# Side chains at the interface of a minibinder and RsmD

The target is RsmD from Vampirovibrio, a methyltransferase that modifies guanine 966 of 16S ribosomal RNA. The site comprises a stretch of strand with neighbouring loops and helices, and it offers exposed backbone, hydrophobic side chains and several charges.

Target sequence: MIRVSSGKYRGRSVDSPPRSKQIRPTTSLMRESLFNKFQMQLPGCRFLDLFAGSGIMSLEALSRGAAFVLAIEMDTDQCRVIRKNFAHIGLTEAEVKVVPCDAQGLMKKQCRQEPFDFVFMDPPYGFKALPELVTLCYNNGWLKPGGVIIVEHGTRDPELVGFTRKLYGDTAISIKAFETGTSHDA

The starting minibinder, of 68 residues: MTEEEKLEKEALELLIELGTIGFDAMTDESKERAIEMLEKGLLKKEGMSETAAKQLKKDAEKWKKEKQ

Backbone model:
């Protein structure tokens, strides 16, 4: 059981993923710290949750005022859990949608919808293609100019070039804010 | 848009519908179209997971039997 840390759904709970599918637990303190960092940018944002798992990160974003979340989860049993949890909380299709896809497979396609202000990645242990996934999100139009990619990964995973890393025990959070383009006048 | 881009958009929209409301809550028209696109490999090309494809096949078989 995982609880929303703050916002309009604070204290609401979702079921944890089955143990065989859990990769790294995201602590309530880590979620609170992360989402507080972006408290000025979250209201009205579009948030992409590439490895939704329990749906807790999607729910945290919505609780902090995200206008829309797209939650990617490859496991159909887990998609059903997410769908039931979101319905129980009273979320509608206008606020959140779920896609039963492999995240890398989906990101290889050109984005055919409005791009996202935030892209969150919490891949399973042993996922080897984080740098490629970051590149796909950027190159295929999934991330808005000025958007932010957030990656939760193990401290022993390779560092992501251009990301700022913060450690929480054995878990790392890597963040990169992408530029909108800048004119440098004298 | 090209015809390929239109099919990719439709495939994604059906995947979103499938994940968001589930097969049983989809309209008969959406169910039929999703089954057709699965059979043609278009949903998998768009990124549909293997477990989701297997589940859609099971749901489609059950639904077709119930319509007979």
């Amino acid at each position: 059981m995982i609880r929303v840390s703050s916002g309009k759904y604070r204290g609401r709970s979702v079921d944890s993923p089955p143990r065989s599918k859990q990769i790294r637990p995201t602590t309530s303190l880590m979620r609170e710290s992360l989402f507080n960092k972006f408290q000025m940018q979250l209201p009205g944002c579009r948030f992409l949750d590439l490895f939704a798992g329990s749906g807790i990160m999607s729910l945290e974003a919505l609780s902090r005022g995200a206008a829309f979340v797209l939650a990617i989860e490859m496991d159909t049993d887990q998609c059903r859990v997410i769908r039931k949890n979101f319905a129980h909380i009273g979320l509608t299709e206008a606020e959140v949608k779920v896609v039963p896809c492999d995240a890398q497979g989906l990101m290889k396609k050109q984005c055919r919808q409005e791009p996202f202000d935030f892209v969150f990645m919490d891949p399973p242990y042993g996922f080897k293609a984080l740098p490629e996934l970051v590149t796909l999100c950027y190159n295929n139009g999934w991330l808005k100019p000025g958007g932010v990619i957030i990656v939760e990964h193990g401290t022993r995973d390779p560092e992501l070039v251009g990301f700022t890393r913060k450690l929480y025990g054995d878990t790392a959070i890597s963040i990169k804010a992408f530029e909108t383009g800048t004119s440098h006048d004298a | 848009m090209t015809e390929e881009e239109k099919l990719e958009k439709e495939a994604l929209e059906l995947l979103i519908e499938l994940g968001t409301i589930g097969f049983d809550a989809m309209t008969d028209e959406s169910k039929e179209r999703a089954i057709e696109m699965l059979e043609k490999g278009l949903l998998k090309k768009e990124g549909m997971s293997e477990t989701a494809a297997k589940q859609l096949k099971k749901d489609a078989e059950k639904w077709k039997k119930e319509k007979q």

Every structure and change in binding described here is a prediction, with no measurement behind it.

In the starting complex, binder helix 1 runs from E5 and E8, beside target R112 and K109, to T20, which hydrogen-bonds with the backbone of target V98. A binder loop carrying G47 and S49 bonds to the backbone of target D102, P100 and M74, and binder helix 4 reaches target T76. Each mutant is made from, and compared with, the best design so far, called the parent sequence.

## Helix 1 and the target strand

The first mutant, L12→A, is classed as strongly affinity-reducing in prediction. Binder L12, in helix 1, only grazes target V99, L106 and Q113, yet with alanine there the binder cannot be placed reliably. Leucine probably fills space over this largely hydrophobic patch that a methyl group leaves empty.

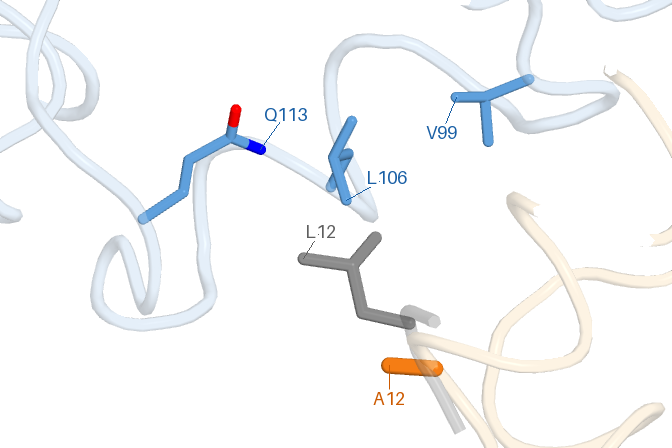
The L12→A edit beside target V99, L106 and Q113, with the old side chain gray, the new one orange and target residues blue. Each close-up shows one of several predicted models, with close polar atoms joined by dashes; some don't hold up in repeat predictions, and the text doesn't count them.

Consider I16→V, which is expected to worsen binding greatly. One helical turn further on, binder I16 rests against target K97, whose side chain has a long hydrocarbon stem. Valine keeps the branching but is a carbon smaller, and no dependable complex emerges. The contact may need the full reach of isoleucine.

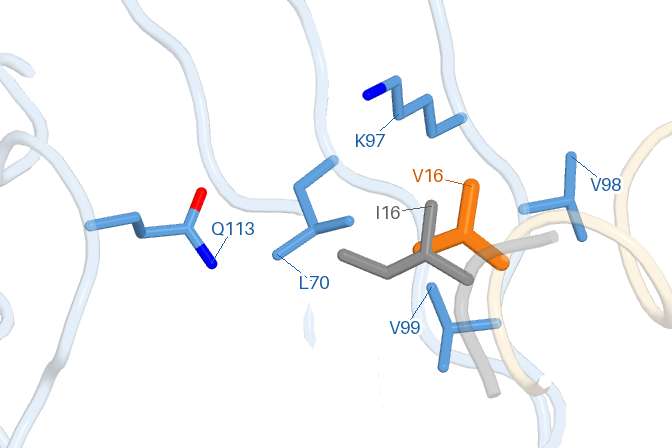
The I16→V edit with target L70, K97, V98, V99 and Q113.

With I16→Y, predicted binding suffers badly. Tyrosine retains target K97 and also reaches L70 and V99. Elsewhere, however, binder E5 loses its packing against target R112, and binder E8 and E46 lose theirs against target K109. The ring may gain its contacts by shifting the binder. Taken with valine, this suggests a narrow size preference at position 16.

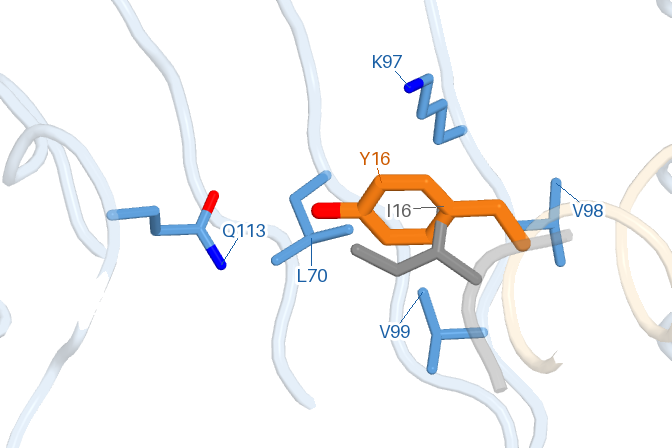
The I16→Y edit near target L70, K97 and V99.

If G19→P is made, the binder is predicted to bind far worse. Binder G19, late in helix 1, hydrogen-bonds through its backbone to target R83, whereas the mutant has no trustworthy placement. Proline adds bulk and lacks the amide hydrogen that a helix uses, so it could crowd the target or distort this turn.

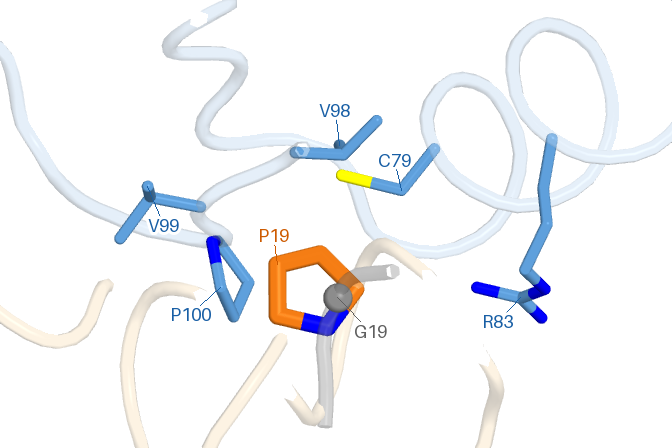
The G19→P variant laid onto the parent's pose, with target C79, R83, V98, V99 and P100.

For L12→E together with S49→N, the direction of modelled binding is steeply downward. In the parent sequence, L12 skims the hydrophobic patch, while loop residue S49 lies against target M74 and C101 and bonds to the backbones of M74 and P100. The mutant finds no convincing fit. A charge on the patch and a larger group in the loop are both plausible causes, and their effects cannot be separated.

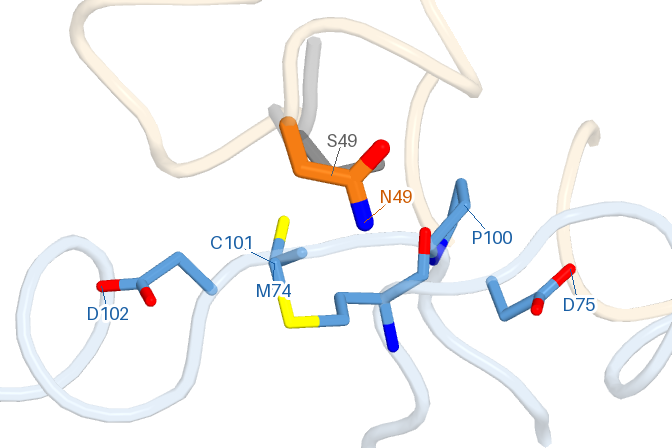
The S49→N edit superimposed on the parent's pose, near target M74, P100, C101 and D102.

The variant with E8→D and G19→I binds much worse in the model. Binder E8 ordinarily forms salt bridges with target K109 and R112, and binder G19 bonds to target R83, but the mutant's position is uncertain. Aspartate shortens the acid's reach, while isoleucine adds bulk where the backbone approaches the target. Either could be responsible.

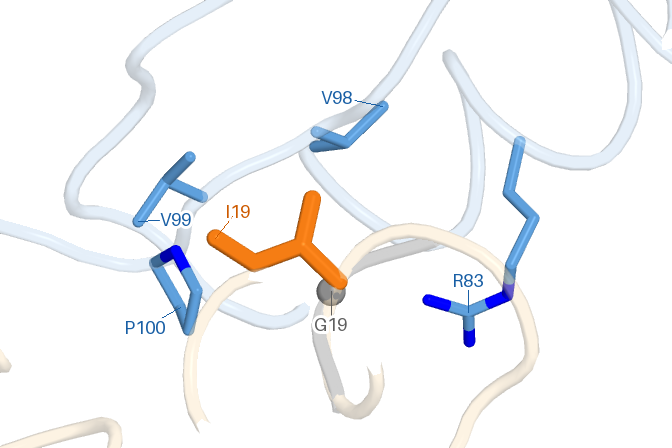
The G19→I edit overlaid on the parent's pose, with target R83, V98, V99 and P100.

The mutant L12→F is classed as affinity-enhancing in prediction. Where leucine makes only glancing contact, phenylalanine packs against target V99 and L106. Some packing disappears elsewhere: binder E8 with target K109, binder T20 with target K97, and binder I21 with target E93. The order alanine, leucine, phenylalanine suggests that fuller coverage of the patch outweighs these losses. F12 enters the parent sequence, the first edit to do so.

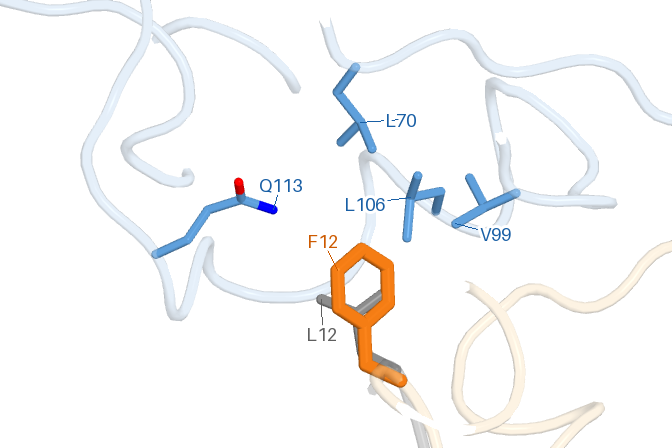
The L12→F edit with target L70, V99, L106 and Q113.

## Helix 3 and the adjoining loop

Consider E46→D with G47→Y, a pair expected to weaken binding severely. Binder E46, in helix 3, now forms a salt bridge with target K109, which aspartate preserves. Tyrosine keeps the backbone hydrogen bond between binder G47 and target D102 and adds packing against target C101, G105, L106 and K109. However, binder L15 loses contact with target P100. The ring may wedge the partners apart, although the shorter acid could also contribute.

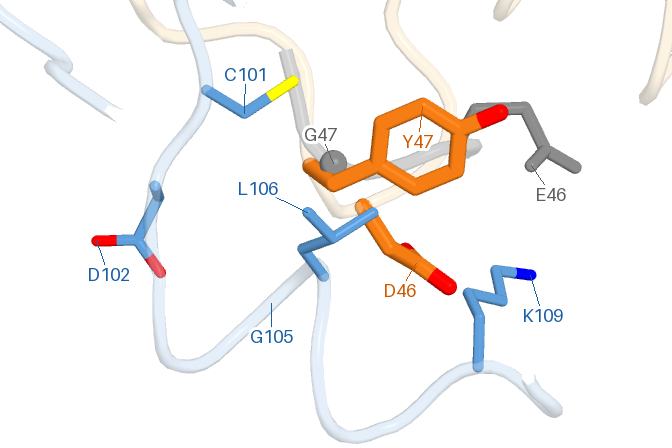
The G47→Y and E46→D edits with target C101, D102, G105, L106 and K109.

As for E46→K, computed binding falls sharply. The acid that pairs with target K109 becomes a base, and no reliable complex results. Repulsion between the two lysines is a likely explanation.

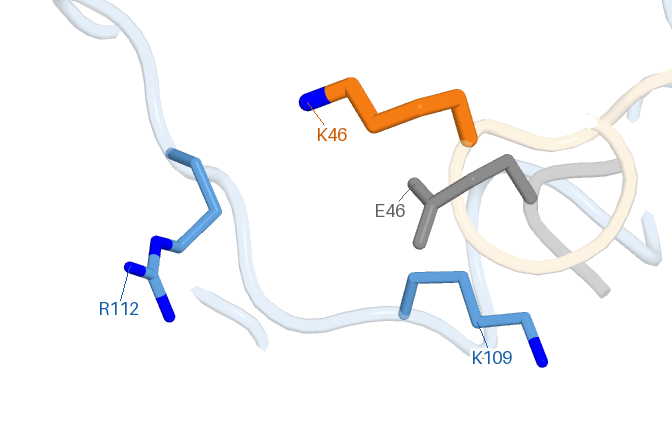
The E46→K edit beside target K109 and R112.

If G47→A is made, the binder is expected to bind better. The backbone bond to target D102 survives, and the new methyl group meets target C101, G105 and L106. Binder I21 also regains its contact with target E93. Alanine appears to fill a small gap without displacing its neighbours, and A47 joins F12 in the parent sequence.

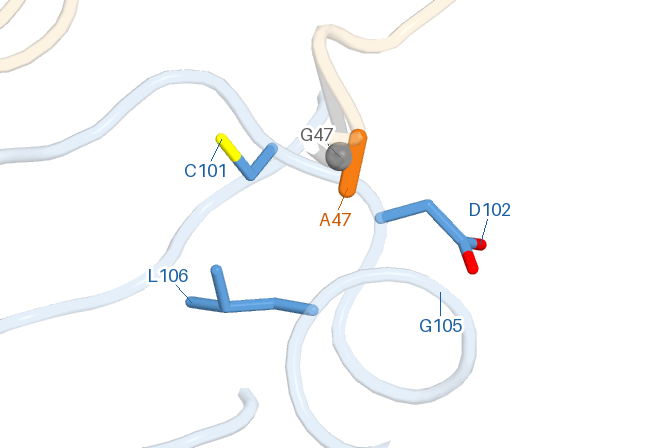
The G47→A edit with target C101, D102, G105 and L106.

For K45→G, predicted binding moves a long way down. Binder K45, in helix 3, hydrogen-bonds to target K109 through its backbone, which glycine could in principle also do. The contact therefore does not explain why the mutant lacks a credible placement. Glycine's flexibility may loosen the helix that presents this backbone.

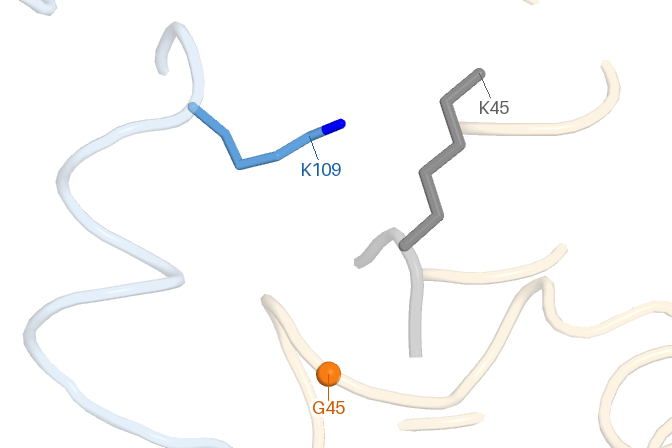
The K45→G variant laid onto the parent's pose, beside target K109.

The variant carrying E8→Q and A47→V is modelled as binding far worse. Glutamine removes the charge that pairs binder E8 with target R112, while valine puts a branched group where binder A47 fits against target C101, G105 and L106. No dependable arrangement is found. Crowding at position 47 would agree with the tyrosine mutant, but neither larger residue is tested alone.

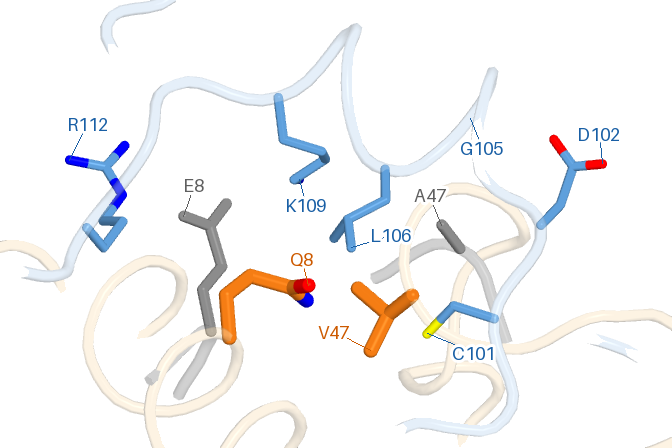
The A47→V and E8→Q edits on the parent's pose, near target C101, G105, L106, K109 and R112.

## The hydrophobic face of helix 1

The double mutant F12→L with I16→E is classed as strongly reducing predicted affinity. It withdraws the ring from target V99 and L106 and replaces the hydrocarbon against target K97 with an acid. Glutamate might seem a natural partner for that lysine, yet the complex is left ill-defined. Leucine is already the less favored residue at position 12, so the glutamate's share of the loss is unknown.

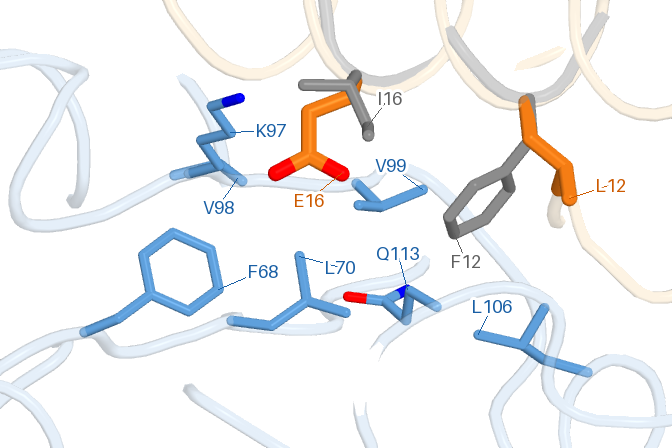
The I16→E and F12→L edits overlaid on the parent's pose, near target L70, K97, V99 and L106.

Consider next E5→R with L15→D, which greatly worsens modelled binding. In the parent sequence, E5 forms a salt bridge with target R112 and L15 rests on target P100. Neither replacement keeps a steady contact, and the binder sits differently on the target. Charge repulsion, loss of hydrophobic contact with the proline ring, or both may drive the move.

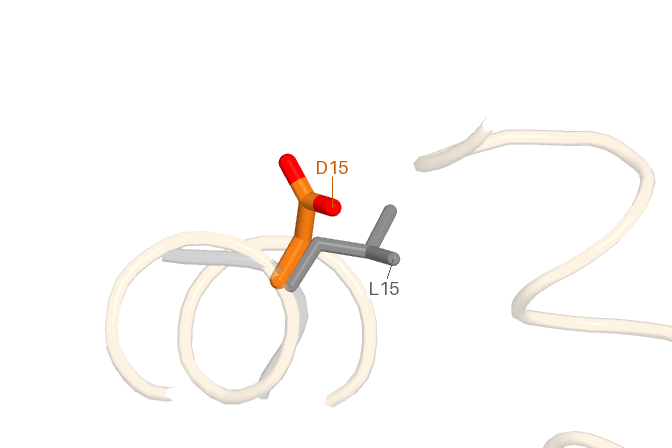
The L15→D edit, with the old binder laid onto the new pose and no target residue near enough to draw.

With L15→Y, predicted binding drops heavily. Leucine's contact with target P100 gives way to a complex too uncertain to interpret. Tyrosine may be too bulky or too polar here, even though an aromatic ring is favored at nearby binder position 12.

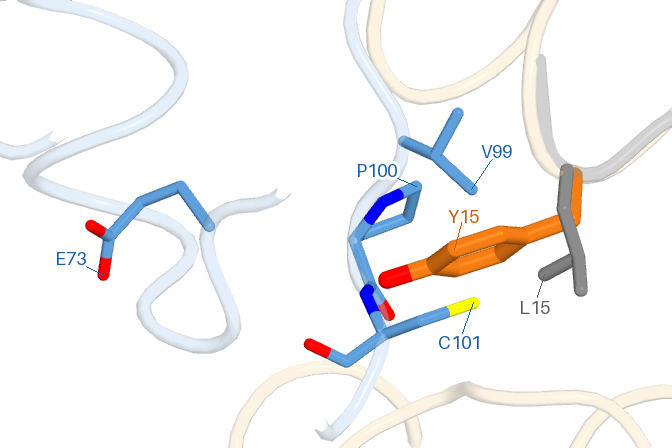
The L15→Y variant superimposed on the parent's pose, with target E73, V99, P100 and C101.

## The loop and its flanking helices

If S49→T is made, the binder is predicted to bind much worse. Threonine keeps serine's hydrogen bonds to target M74 and P100 and its packing against M74 and C101, and it also touches D102. Yet binder A47 loses contact with target C101, and binder Q55 with target T76. The extra methyl group probably nudges a closely fitted loop, as asparagine may also do.

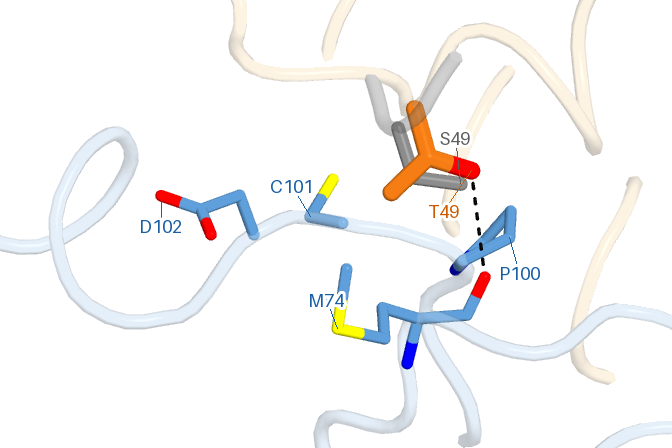
The S49→T edit with target M74, P100, C101 and D102.

The variant combining E46→M and T51→S is predicted to bind better. Methionine trades the salt bridge with target K109 for packing against that residue, so position 46 apparently need not be acidic. In helix 4, binder T51 bonds to the backbone of target M74, whereas serine bonds to both the backbone and the side chain of target T76. Binder S49 gains a further hydrogen bond to the backbone of target P100. Binder A47 again loses target C101, which suggests that this contact is dispensable. Both edits are carried forward, and neither can be credited alone.

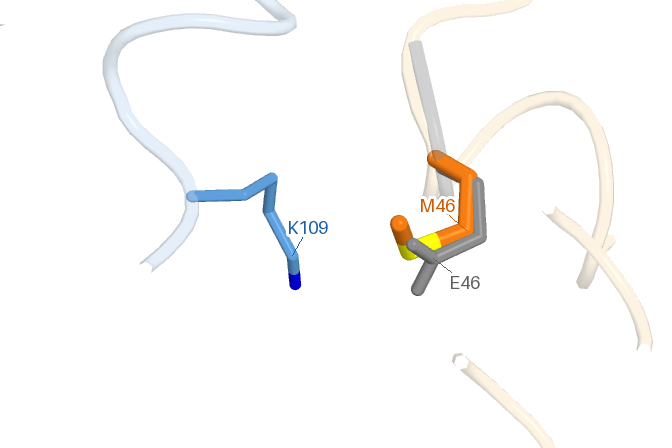
The E46→M edit beside target K109.

## The whole interface

The best design carries L12→F, E46→M, G47→A and T51→S. It is predicted to bind far better than the starting design, and its interface is modelled with confidence.

Final sequence: MTEEEKLEKEAFELLIELGTIGFDAMTDESKERAIEMLEKGLLKKMAMSESAAKQLKKDAEKWKKEKQ

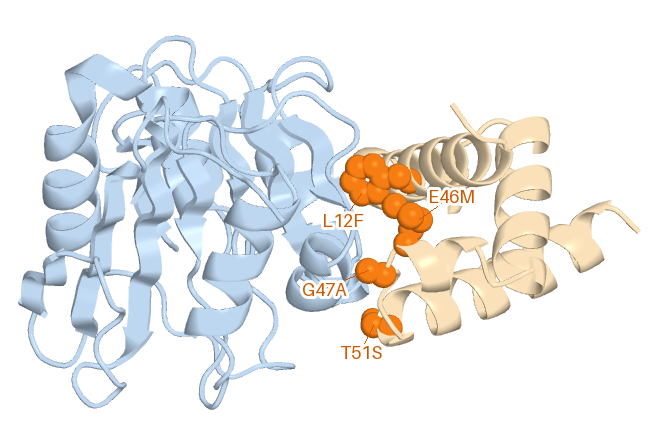
The final complex, with the target pale blue, the binder pale orange and side chains that differ from the start as orange spheres.

The predictions favor a binder whose helix 1 presents carefully sized hydrophobic groups: phenylalanine at 12 for target V99 and L106, leucine at 15 for target P100, and isoleucine at 16 for target K97. They support keeping G19 and T20, which hydrogen-bond to target R83 and V98. Glutamates at 5 and 8 complement target R112 and K109, although these positions are changed only in double mutants.

Around the loop, the predictions favor small residues that sit close to the target backbone: alanine at 47 and serine at 49. Serine at 51, bonding to target T76, is favored in combination with methionine at 46, lying against target K109.

The single changes to avoid, by the same predictions, are alanine at 12, tyrosine at 15, valine or tyrosine at 16, proline at 19, glycine at 45, lysine at 46 and threonine at 49. Large groups at 47 and acids on the hydrophobic face are also suspect. Added bulk appears useful where it fills an existing gap, and costly where it pushes the rest of the binder out of place.